Reshaping a minibinder against a bacterial ester cyclase

The starting design was a 76-residue minibinder with three helices. Its N-terminal loop and first helix lay against a largely hydrophobic site on a bacterial ester cyclase, while its third helix met a target loop. The structures and binding effects described here, however plausible, were computed and never measured.

Target sequence: MSAEANKAVVRRAYLDGMNNRDLSIIDEVFASGYVVYYPDMEPIHGRDAAKEAIAAFLDAFPDIVFKIEDQIAEGNKVVTRWTAIGTHSGDFRGFPKKGTVIPATGRKVNFRATDIYLIEDGQIQVEWNTLENMELMHQLGMVSQTQR

Starting binder: MFFFLEFFILLLLAAITQYFEKQPNLSEEAKKVKEEALSLARIVGNGKGKNFSSKYLIDKAEEIYDKYIKIKKRRQ

A model of the two together, with the target as the first chain:
């Protein structure tokens, strides 16, 4: 597929899937064997596990909106910089294990990440994710310390 | 996909910390759990050069969550 077609696959995941709350898009644009890698952490395997996590995230942040800031594509790889803005107004269930409930905090978030996507046969096969952790910690109030 | 371990751990620790910040009279036990949550959050957010496994971070977060739940259940 062309670089523009590969960018469009990724845009569909964010705009149609996430922003429009249509999780059937995840089944269309992610490969069943999808895997995501993080720096310094073990990969997460499987489209079904990812879809479950996305659903839980959208329940926790019902007003979250993703904005694509930039996209670069070469060959079958797409780099996407994005921003997500929303409010933690719902409970987040099922992490770190089944039965865990992260209660709504009311905190507003505005966080960014850079992802590299590998596209084959019109589907996302692999993702490499890098989150800006310090920005998120400030927004969740985790940088405030007792010595302050 | 936008879900990553660090995000979930930070969100959990923020929720635990905020729960205790809203309580009027924290026991010494509750204060300690809150401090453990803040300490782990700093490790997750600042410890990119440290050799912590995903399992270690998840296990620590689960320990803190279990302590928080026990305290929360007693306070009803």
């Amino acid at each position: 597929m062309s670089a523009e077609a590969n960018k469009a696959v990724v845009r569909r995941a964010y705009l149609d899937g996430m922003n429009n709350r249509d999780l059937s898009i995840i089944d269309e644009v992610f490969a069943s064997g999808y895997v995501v890698y993080y720096p310094d952490m073990e990969p997460i395997h499987g489209r079904d596990a990812a879809k479950e996590a996305i659903a839980a995230f959208l329940d926790a942040f019902p007003d979250i909106v993703f904005k694509i800031e930039d996209q670069i594509a070469e060959g079958n790889k797409v780099v996407t910089r994005w921003t997500a803005i929303g409010t933690h107004s719902g409970d987040f269930r099922g992490f770190p294990k089944k039965g865990t409930v992260i209660p709504a905090t009311g905190r507003k978030v505005n966080f960014r990440a850079t992802d590299i996507y590998l596209i084959e046969d019109g589907q996302i096969q692999v993702e490499w994710n890098t989150l800006e952790n310090m920005e998120l910690m400030h927004q969740l109030g985790m940088v405030s310390q007792t010595q302050r | 996909m936008f879900f990553f371990l660090e995000f979930f751990i930070l969100l959990l620790l923020a929720a635990i910390t905020q729960y205790f910040e809203k309580q009027p009279n924290l026991s010494e036990e509750a204060k300690k759990v809150k401090e453990e949550a803040l300490s782990l959050a700093r490790i997750v957010g600042n410890g990119k050069g440290k050799n912590f496994s995903s399992k270690y971070l998840i296990d620590k977060a689960e320990e803190i969550y279990d302590k928080y739940i026990k305290i929360k259940k007693r306070r009803q």

Each step was compared with the incumbent, the best design up to that point. All changes were made in the binder.

The first step was p.Gln18Ser + p.Arg42Glu. Gln18, in the first helix, hydrogen-bonded to target Arg107 and the Thr105 backbone; Arg42, in the second, only grazed the target. For binding, the pair was predicted to be harmful. Ser18 held no steady contact, probably being too short to reach those partners, though the charge reversal may also have mattered.

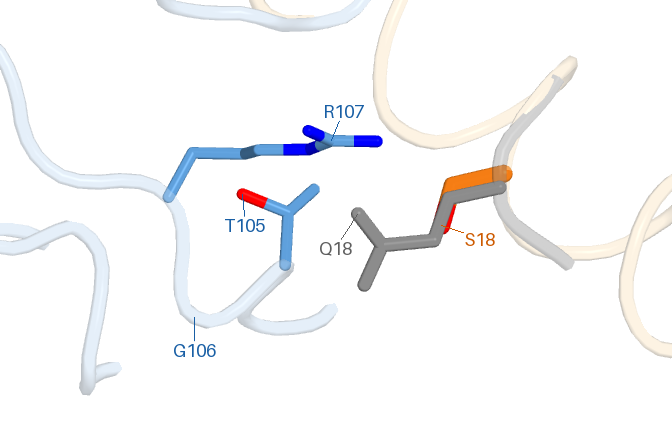
p.Gln18Ser near target Thr105 and Arg107, with the old side chain gray, the new one orange and target residues blue. Only one of the repeated predictions is pictured each time, with dashes for its possible hydrogen bonds; only those that persist from model to model count as bonds in the text.

Next came p.Leu5Phe + p.Lys48Glu. Leu5, at the start of the first helix, rested on target Met41 and Phe95; loop residue Lys48 had no lasting partner. All told, the variant was predicted to bind about as strongly as the incumbent. Phe5 added target Ile44, but binder Phe2 lost target Phe66 and Trp82, perhaps cancelling the gain.

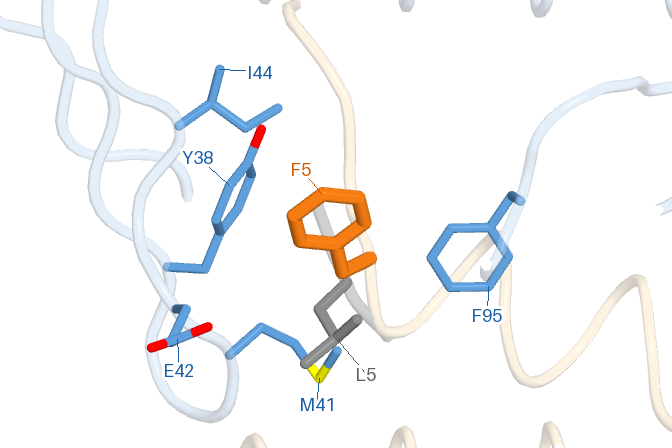
p.Leu5Phe beside target Met41, Ile44 and Phe95.

In p.Phe3Pro + p.Phe7Gly, two rings were removed. Loop residue Phe3 touched target Ala53 and Ile54 and made a backbone hydrogen bond to Tyr38; helical Phe7 lay against target Phe57, Phe61, Phe111 and Leu136. Were the binder to take on both, no real change in binding would be expected. Gly7 made little contact, but Pro3 settled against target Phe57 and Phe111, possibly covering part of the vacated surface.

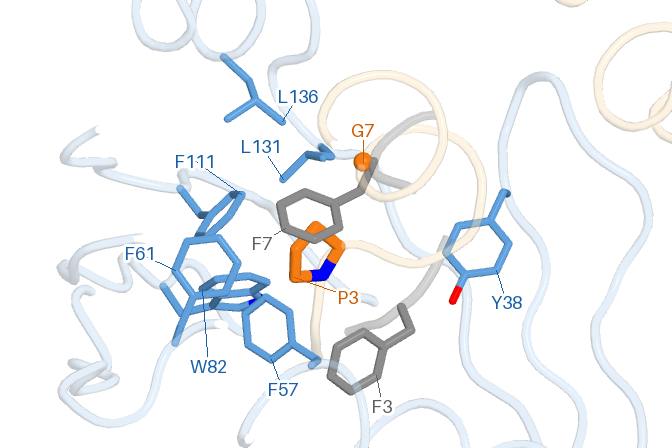
p.Phe3Pro + p.Phe7Gly among target Tyr38, Phe57, Phe61 and Phe111.

The step p.Phe3Ala + p.Leu11Phe revisited Phe3 and enlarged Leu11, which sat midway along the first helix among target Phe61, His88, Phe92, Ile102 and Leu140. In the prediction, this binder underperformed the incumbent. Ala3 kept only the backbone hydrogen bond, while Phe11 traded target Ile102 for Val109 and Leu136. Either lost packing or an awkwardly large ring could have been responsible.

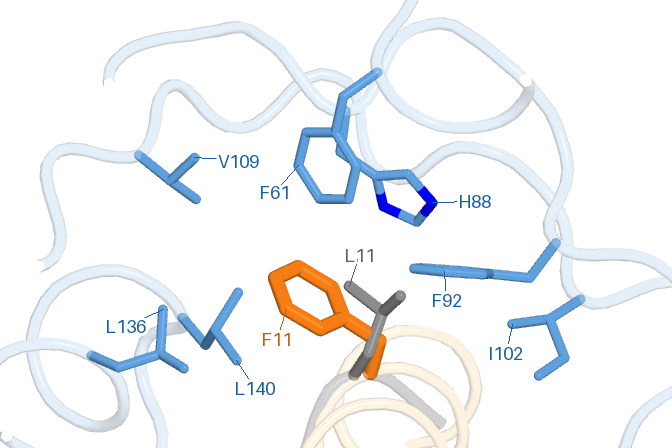
p.Leu11Phe among target Phe61, His88, Phe92 and Leu140.

Two first-helix residues changed in p.Phe8Tyr + p.Ala15Gly. Phe8 touched target Phe92 and Phe95, and Ala15 touched target Pro103. Modelled binding afterwards was on par with the incumbent's. Tyr8 kept both aromatic partners and hydrogen-bonded to the target Ala53 backbone, but Gly15 lost its packing, and glycine tends to destabilize helices. The effects may have offset each other.

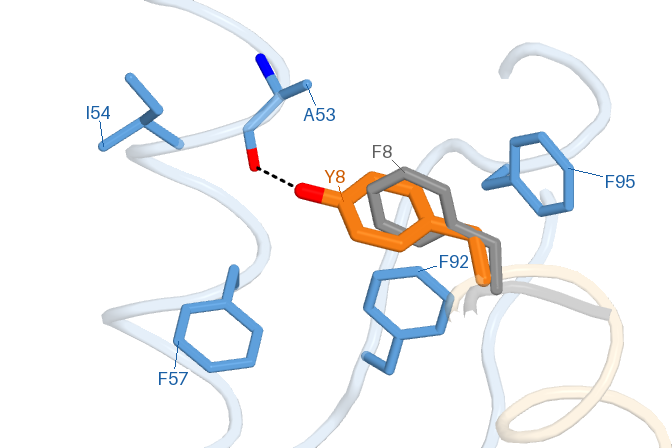
p.Phe8Tyr near target Ala53, Phe92 and Phe95.

Then came p.Leu11Ser + p.Glu62Asp. Leu11 occupied its hydrophobic pocket, and third-helix Glu62 lay against target Pro96 and Lys97. For predicted binding, the pair was severely harmful. The binder could not be placed reliably, so no new contacts could be read. A small polar serine in a greasy pocket was the likelier cause, although the shorter acid was not tested alone.

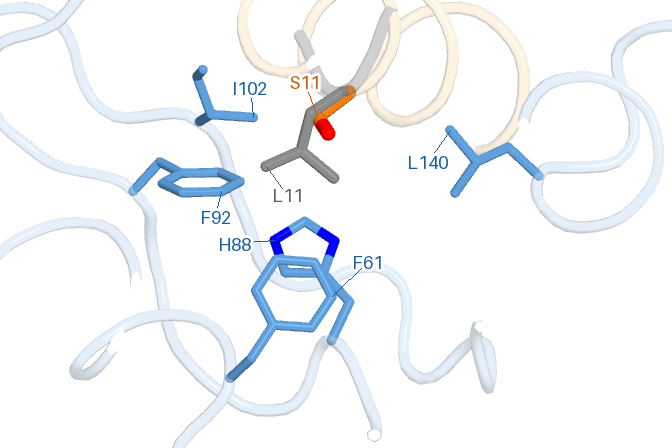
p.Leu11Ser with target Phe61, His88, Phe92, Ile102 and Leu140.

With p.Phe3Ser + p.Leu11Phe, the ring by target Ala53 and Ile54 and the leucine by target His88 were again replaced together. All told, the variant was predicted to bind more weakly. Ser3 hydrogen-bonded to target Asn129, and Phe11 again gave up target Ile102 while reaching other hydrophobic residues. Since proline had been tolerated at position 3, suspicion fell on the shared Phe11, without proof.

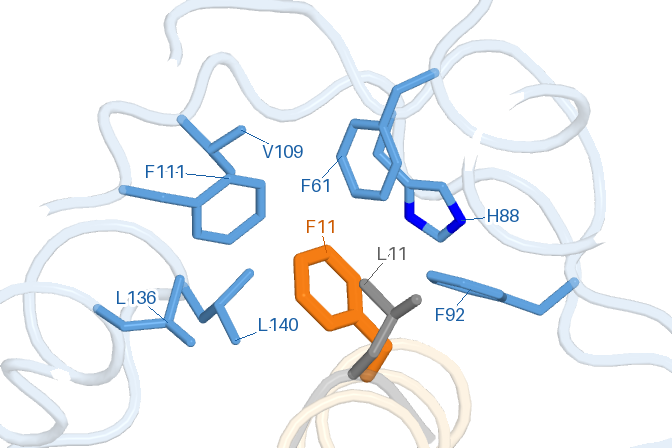
p.Leu11Phe among target Phe61, Val109, Phe111 and Leu136.

The single change p.Phe7Ala removed the ring that met target Phe57, Phe61, Phe111 and Leu136. Were the binder to adopt it, predicted binding would stay about the same. Ala7 only brushed the target, but binder Phe4 picked up target Phe111 and binder Leu10 picked up target Leu136. Neighbors apparently compensated for a residue that had looked essential.

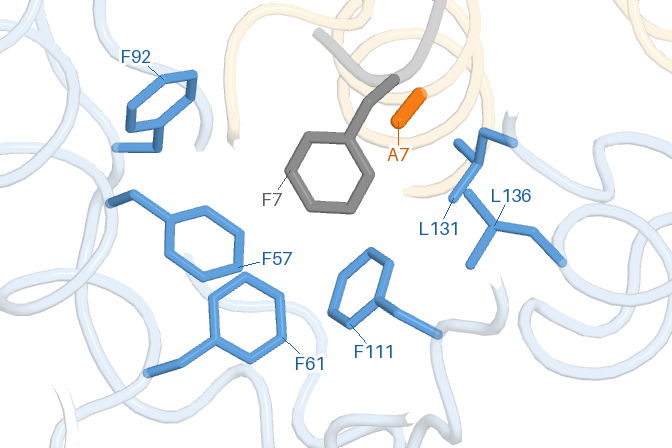
p.Phe7Ala near target Phe57, Phe61, Phe111 and Leu136.

The step p.Glu6Phe + p.Phe8Leu altered the first helix, where Glu6 hydrogen-bonded to target Asn133 and Phe8 rested on target Phe92 and Phe95. This binder was predicted to outperform the incumbent, and replaced it. Phe6 lay against target Met137 and made a backbone hydrogen bond to target Asp40, while Leu8 retained both aromatic partners. Hydrophobic burial may have outweighed the lost polar contact, but neither change could be credited alone.

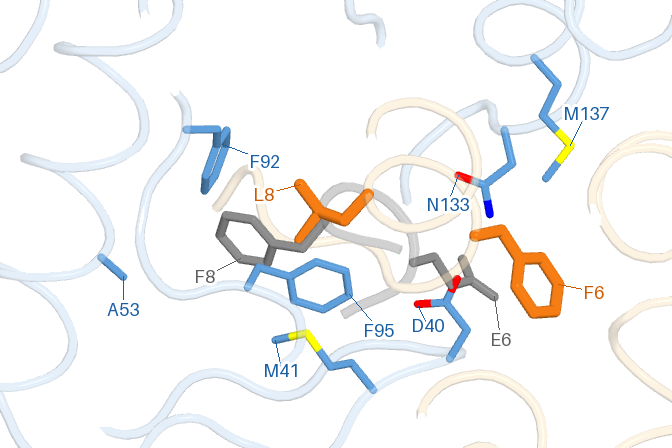
p.Glu6Phe + p.Phe8Leu with target Asp40, Phe92, Phe95, Asn133 and Met137.

Further along that helix came p.Ala14Leu + p.Ala15Asp. Ala14 touched target Met142, and Ala15 target Pro103. Computed binding afterwards was far worse than the incumbent's. The binder shifted: Leu14 met target Arg107 and Leu140, Asp15 met target Thr105, and binder Phe2 left target Met18, Phe66 and Trp82. Bulk and charge on this close-fitting face probably displaced the helix.

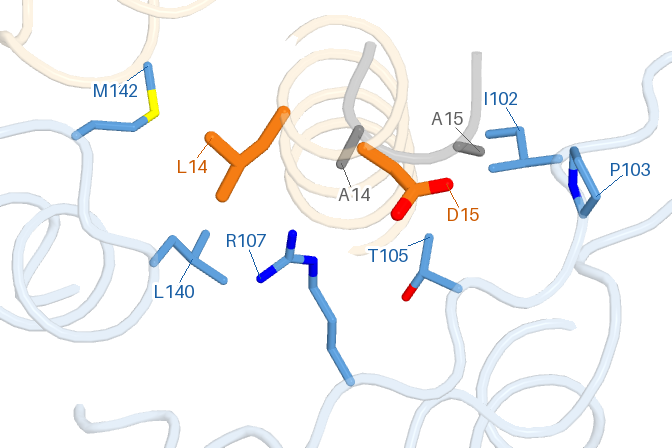
p.Ala14Leu + p.Ala15Asp near target Pro103, Thr105, Arg107 and Met142.

In p.Leu5Phe + p.Leu12Tyr, two first-helix leucines became aromatic. Leu5 touched target Asp40, Met41 and Phe95, and Leu12 touched target Ile102. For binding, the pair was predicted to be very harmful. Tyr12 added target Pro96 and Thr100, but the binder moved, Phe5 lacked the contact with target Phe95, and binder Phe2 again left its pocket. Phe5 had been tolerated earlier, which pointed to Tyr12 or the combined bulk.

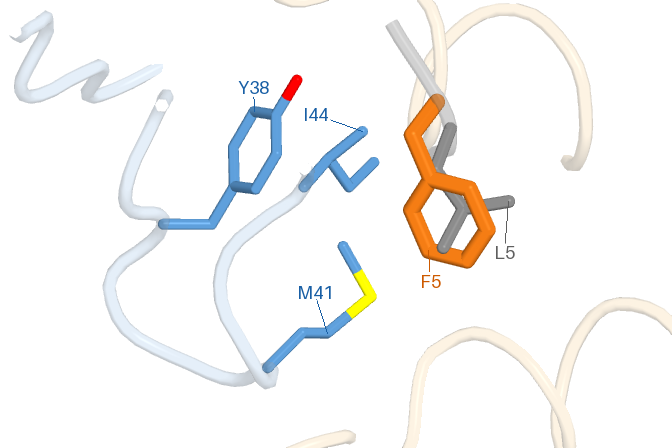
p.Leu5Phe near target Tyr38, Met41 and Ile44, with the old binder overlaid on the new pose.

Next was p.Met1Arg + p.Val44Tyr. N-terminal Met1 touched target Ile54 and hydrogen-bonded through its backbone to target Glu127; second-helix Val44 grazed target Met137. All told, the variant was expected to bind more weakly. Arg1 lost both contacts, binder Phe2 lost target Phe66 and Trp82, and Tyr44 gained no real packing. A charged side chain plausibly drew the terminus out of its hydrophobic site.

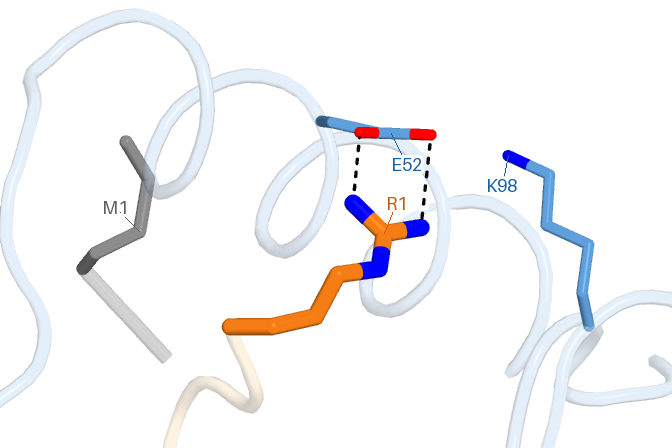
p.Met1Arg with target Glu52 and Lys98, the old binder overlaid on the new pose.

The step p.Leu8Arg + p.Glu35Asp involved Leu8, on target Phe92 and Phe95, and second-helix Glu35, which had no steady partner. Were the binder to take these on, a loss of binding would be predicted. Arg8 still touched both rings, and Asp35 stayed unengaged. The contacts explained little, though burying a charge where Phe, Tyr and Leu had been accepted was probably costly.

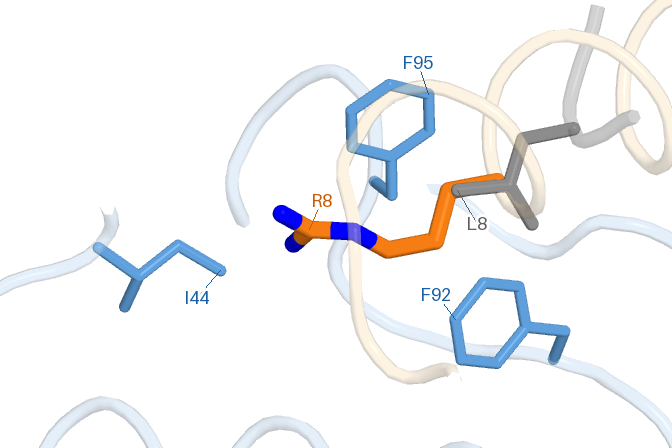
p.Leu8Arg beside target Ile44, Phe92 and Phe95.

The lone change p.Ile58Arg replaced a third-helix residue that rested on target Pro96. In the model, this binder outperformed the incumbent and took its place. Arg58 itself held no steady contact, but binder Tyr65 reached target Pro96, binder Leu12 reached target Phe95, and binder Asp66 formed a salt bridge with target Lys97. The benefit may have been indirect, although that bridge had also appeared in poorer variants.

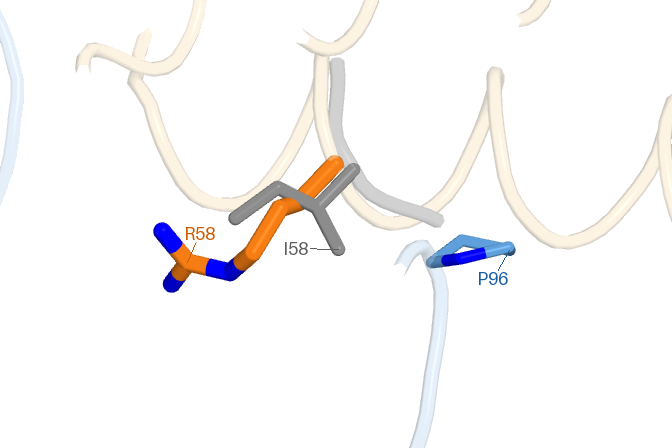
p.Ile58Arg beside target Pro96.

Then came p.Phe4Gly + p.Tyr56Glu. Loop residue Phe4 touched target Leu131, while third-helix Tyr56 had no lasting contact. Predicted binding afterwards was better than the incumbent's, and both changes were kept. Gly4 only skimmed the target and Glu56 remained unengaged, but binder Met1 gained target Val36, Tyr38 and Ala53. Glycine's flexibility may have let the terminus seat better, though its effect was not separated from that of Glu56.

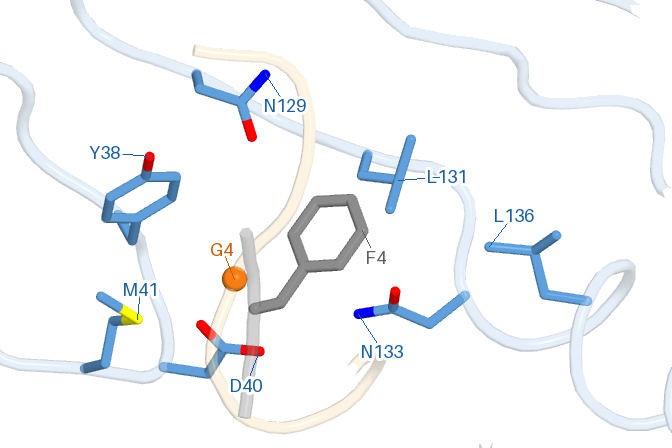
p.Phe4Gly near target Tyr38, Asp40, Met41 and Leu131.

In p.Phe7Tyr + p.Gly45Trp, both residues grew. Phe7 lay against target Phe61, Phe111 and Leu136, and second-helix Gly45 skimmed target Met134 and Met137. For binding, the pair was computed to be harmful. Yet Tyr7 added target Leu140, and Trp45 packed against both methionines and target Val143. The contacts did not explain the loss; a buried hydroxyl or a crowding indole might have.

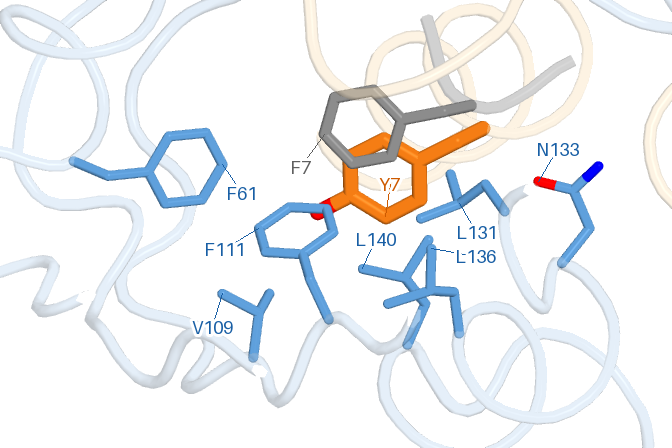
p.Phe7Tyr among target Phe61, Phe111, Leu136 and Leu140.

The step p.Phe3Pro + p.Thr17Ile changed Phe3, by now on target Phe57 and Phe92, and first-helix Thr17, which had no steady partner. All told, the variant was predicted to bind much like the incumbent. Pro3 again met target Phe57 and Phe111, while Ile17 merely brushed target Met142. Proline's compact nonpolar ring seemed an adequate substitute.

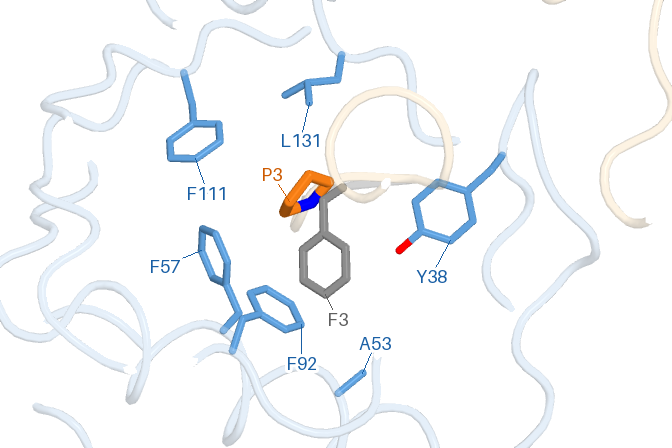
p.Phe3Pro near target Phe57, Phe92 and Phe111.

With p.Leu11Ile + p.Arg42Gln, the changes fell on Leu11, touching target His88 and Ile102, and Arg42, grazing target Gln145. Were the binder to adopt both, weaker binding would be expected. Gln42 hydrogen-bonded to the target Met142 backbone, but Ile11 exchanged both partners for target Leu140. Isoleucine's branching near the backbone may have fitted poorly, though losing Arg42 could also have contributed.

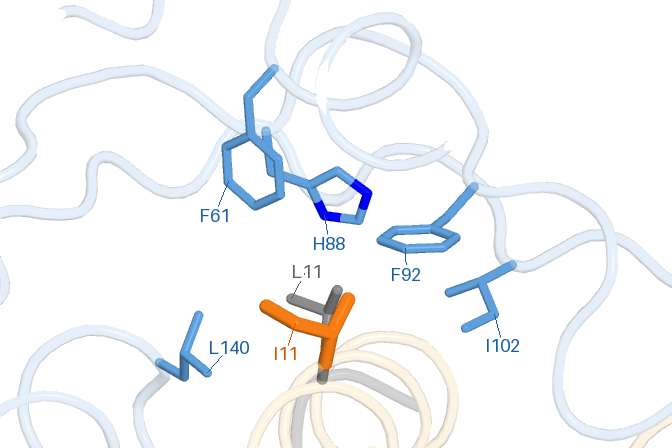
p.Leu11Ile among target His88, Ile102 and Leu140.

The best design overall carried p.Phe4Gly + p.Glu6Phe + p.Phe8Leu + p.Tyr56Glu + p.Ile58Arg. It was predicted to bind far better than the start, with a confidently modelled interface in which binder Arg58 now hydrogen-bonded to the target Pro96 backbone.

Final binder: MFFGLFFLILLLLAAITQYFEKQPNLSEEAKKVKEEALSLARIVGNGKGKNFSSKELRDKAEEIYDKYIKIKKRRQ

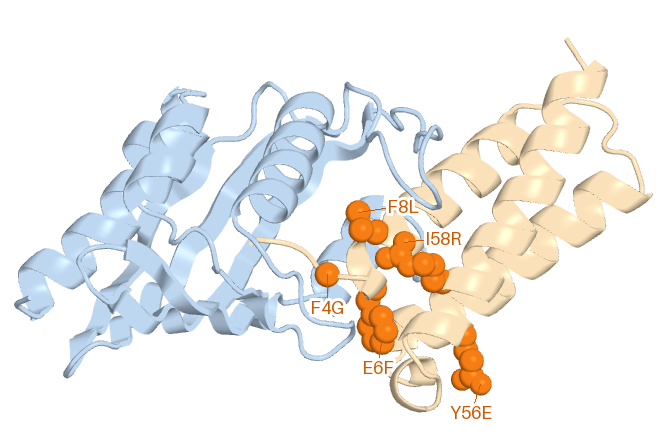
The final complex, with the target pale blue, the binder pale orange and side chains that differ from the start as orange spheres.

For this target, the predictions favored a hydrophobic binder N-terminus, with Met1 near target Val36 and Tyr38, Phe2 against target Met18, Phe66 and Trp82, and, tentatively, a flexible Gly4. In the first helix they favored Phe6, an uncharged residue at position 8 against target Phe92 and Phe95, leucines at 11 and 12 by target Ile102, small residues at 14 and 15, and Gln18 reaching target Thr105. Position 3 accepted proline, and position 7 accepted alanine in the starting design. In the third helix, they favored Arg58, with binder Glu62 and Asp66 pairing with target Lys97.

The predictions disfavored charge at binder positions 1, 8 and 15, extra bulk at 12 and 14, and every replacement tried for Leu11. Most of this evidence came from paired changes, so the share of any single position remained uncertain.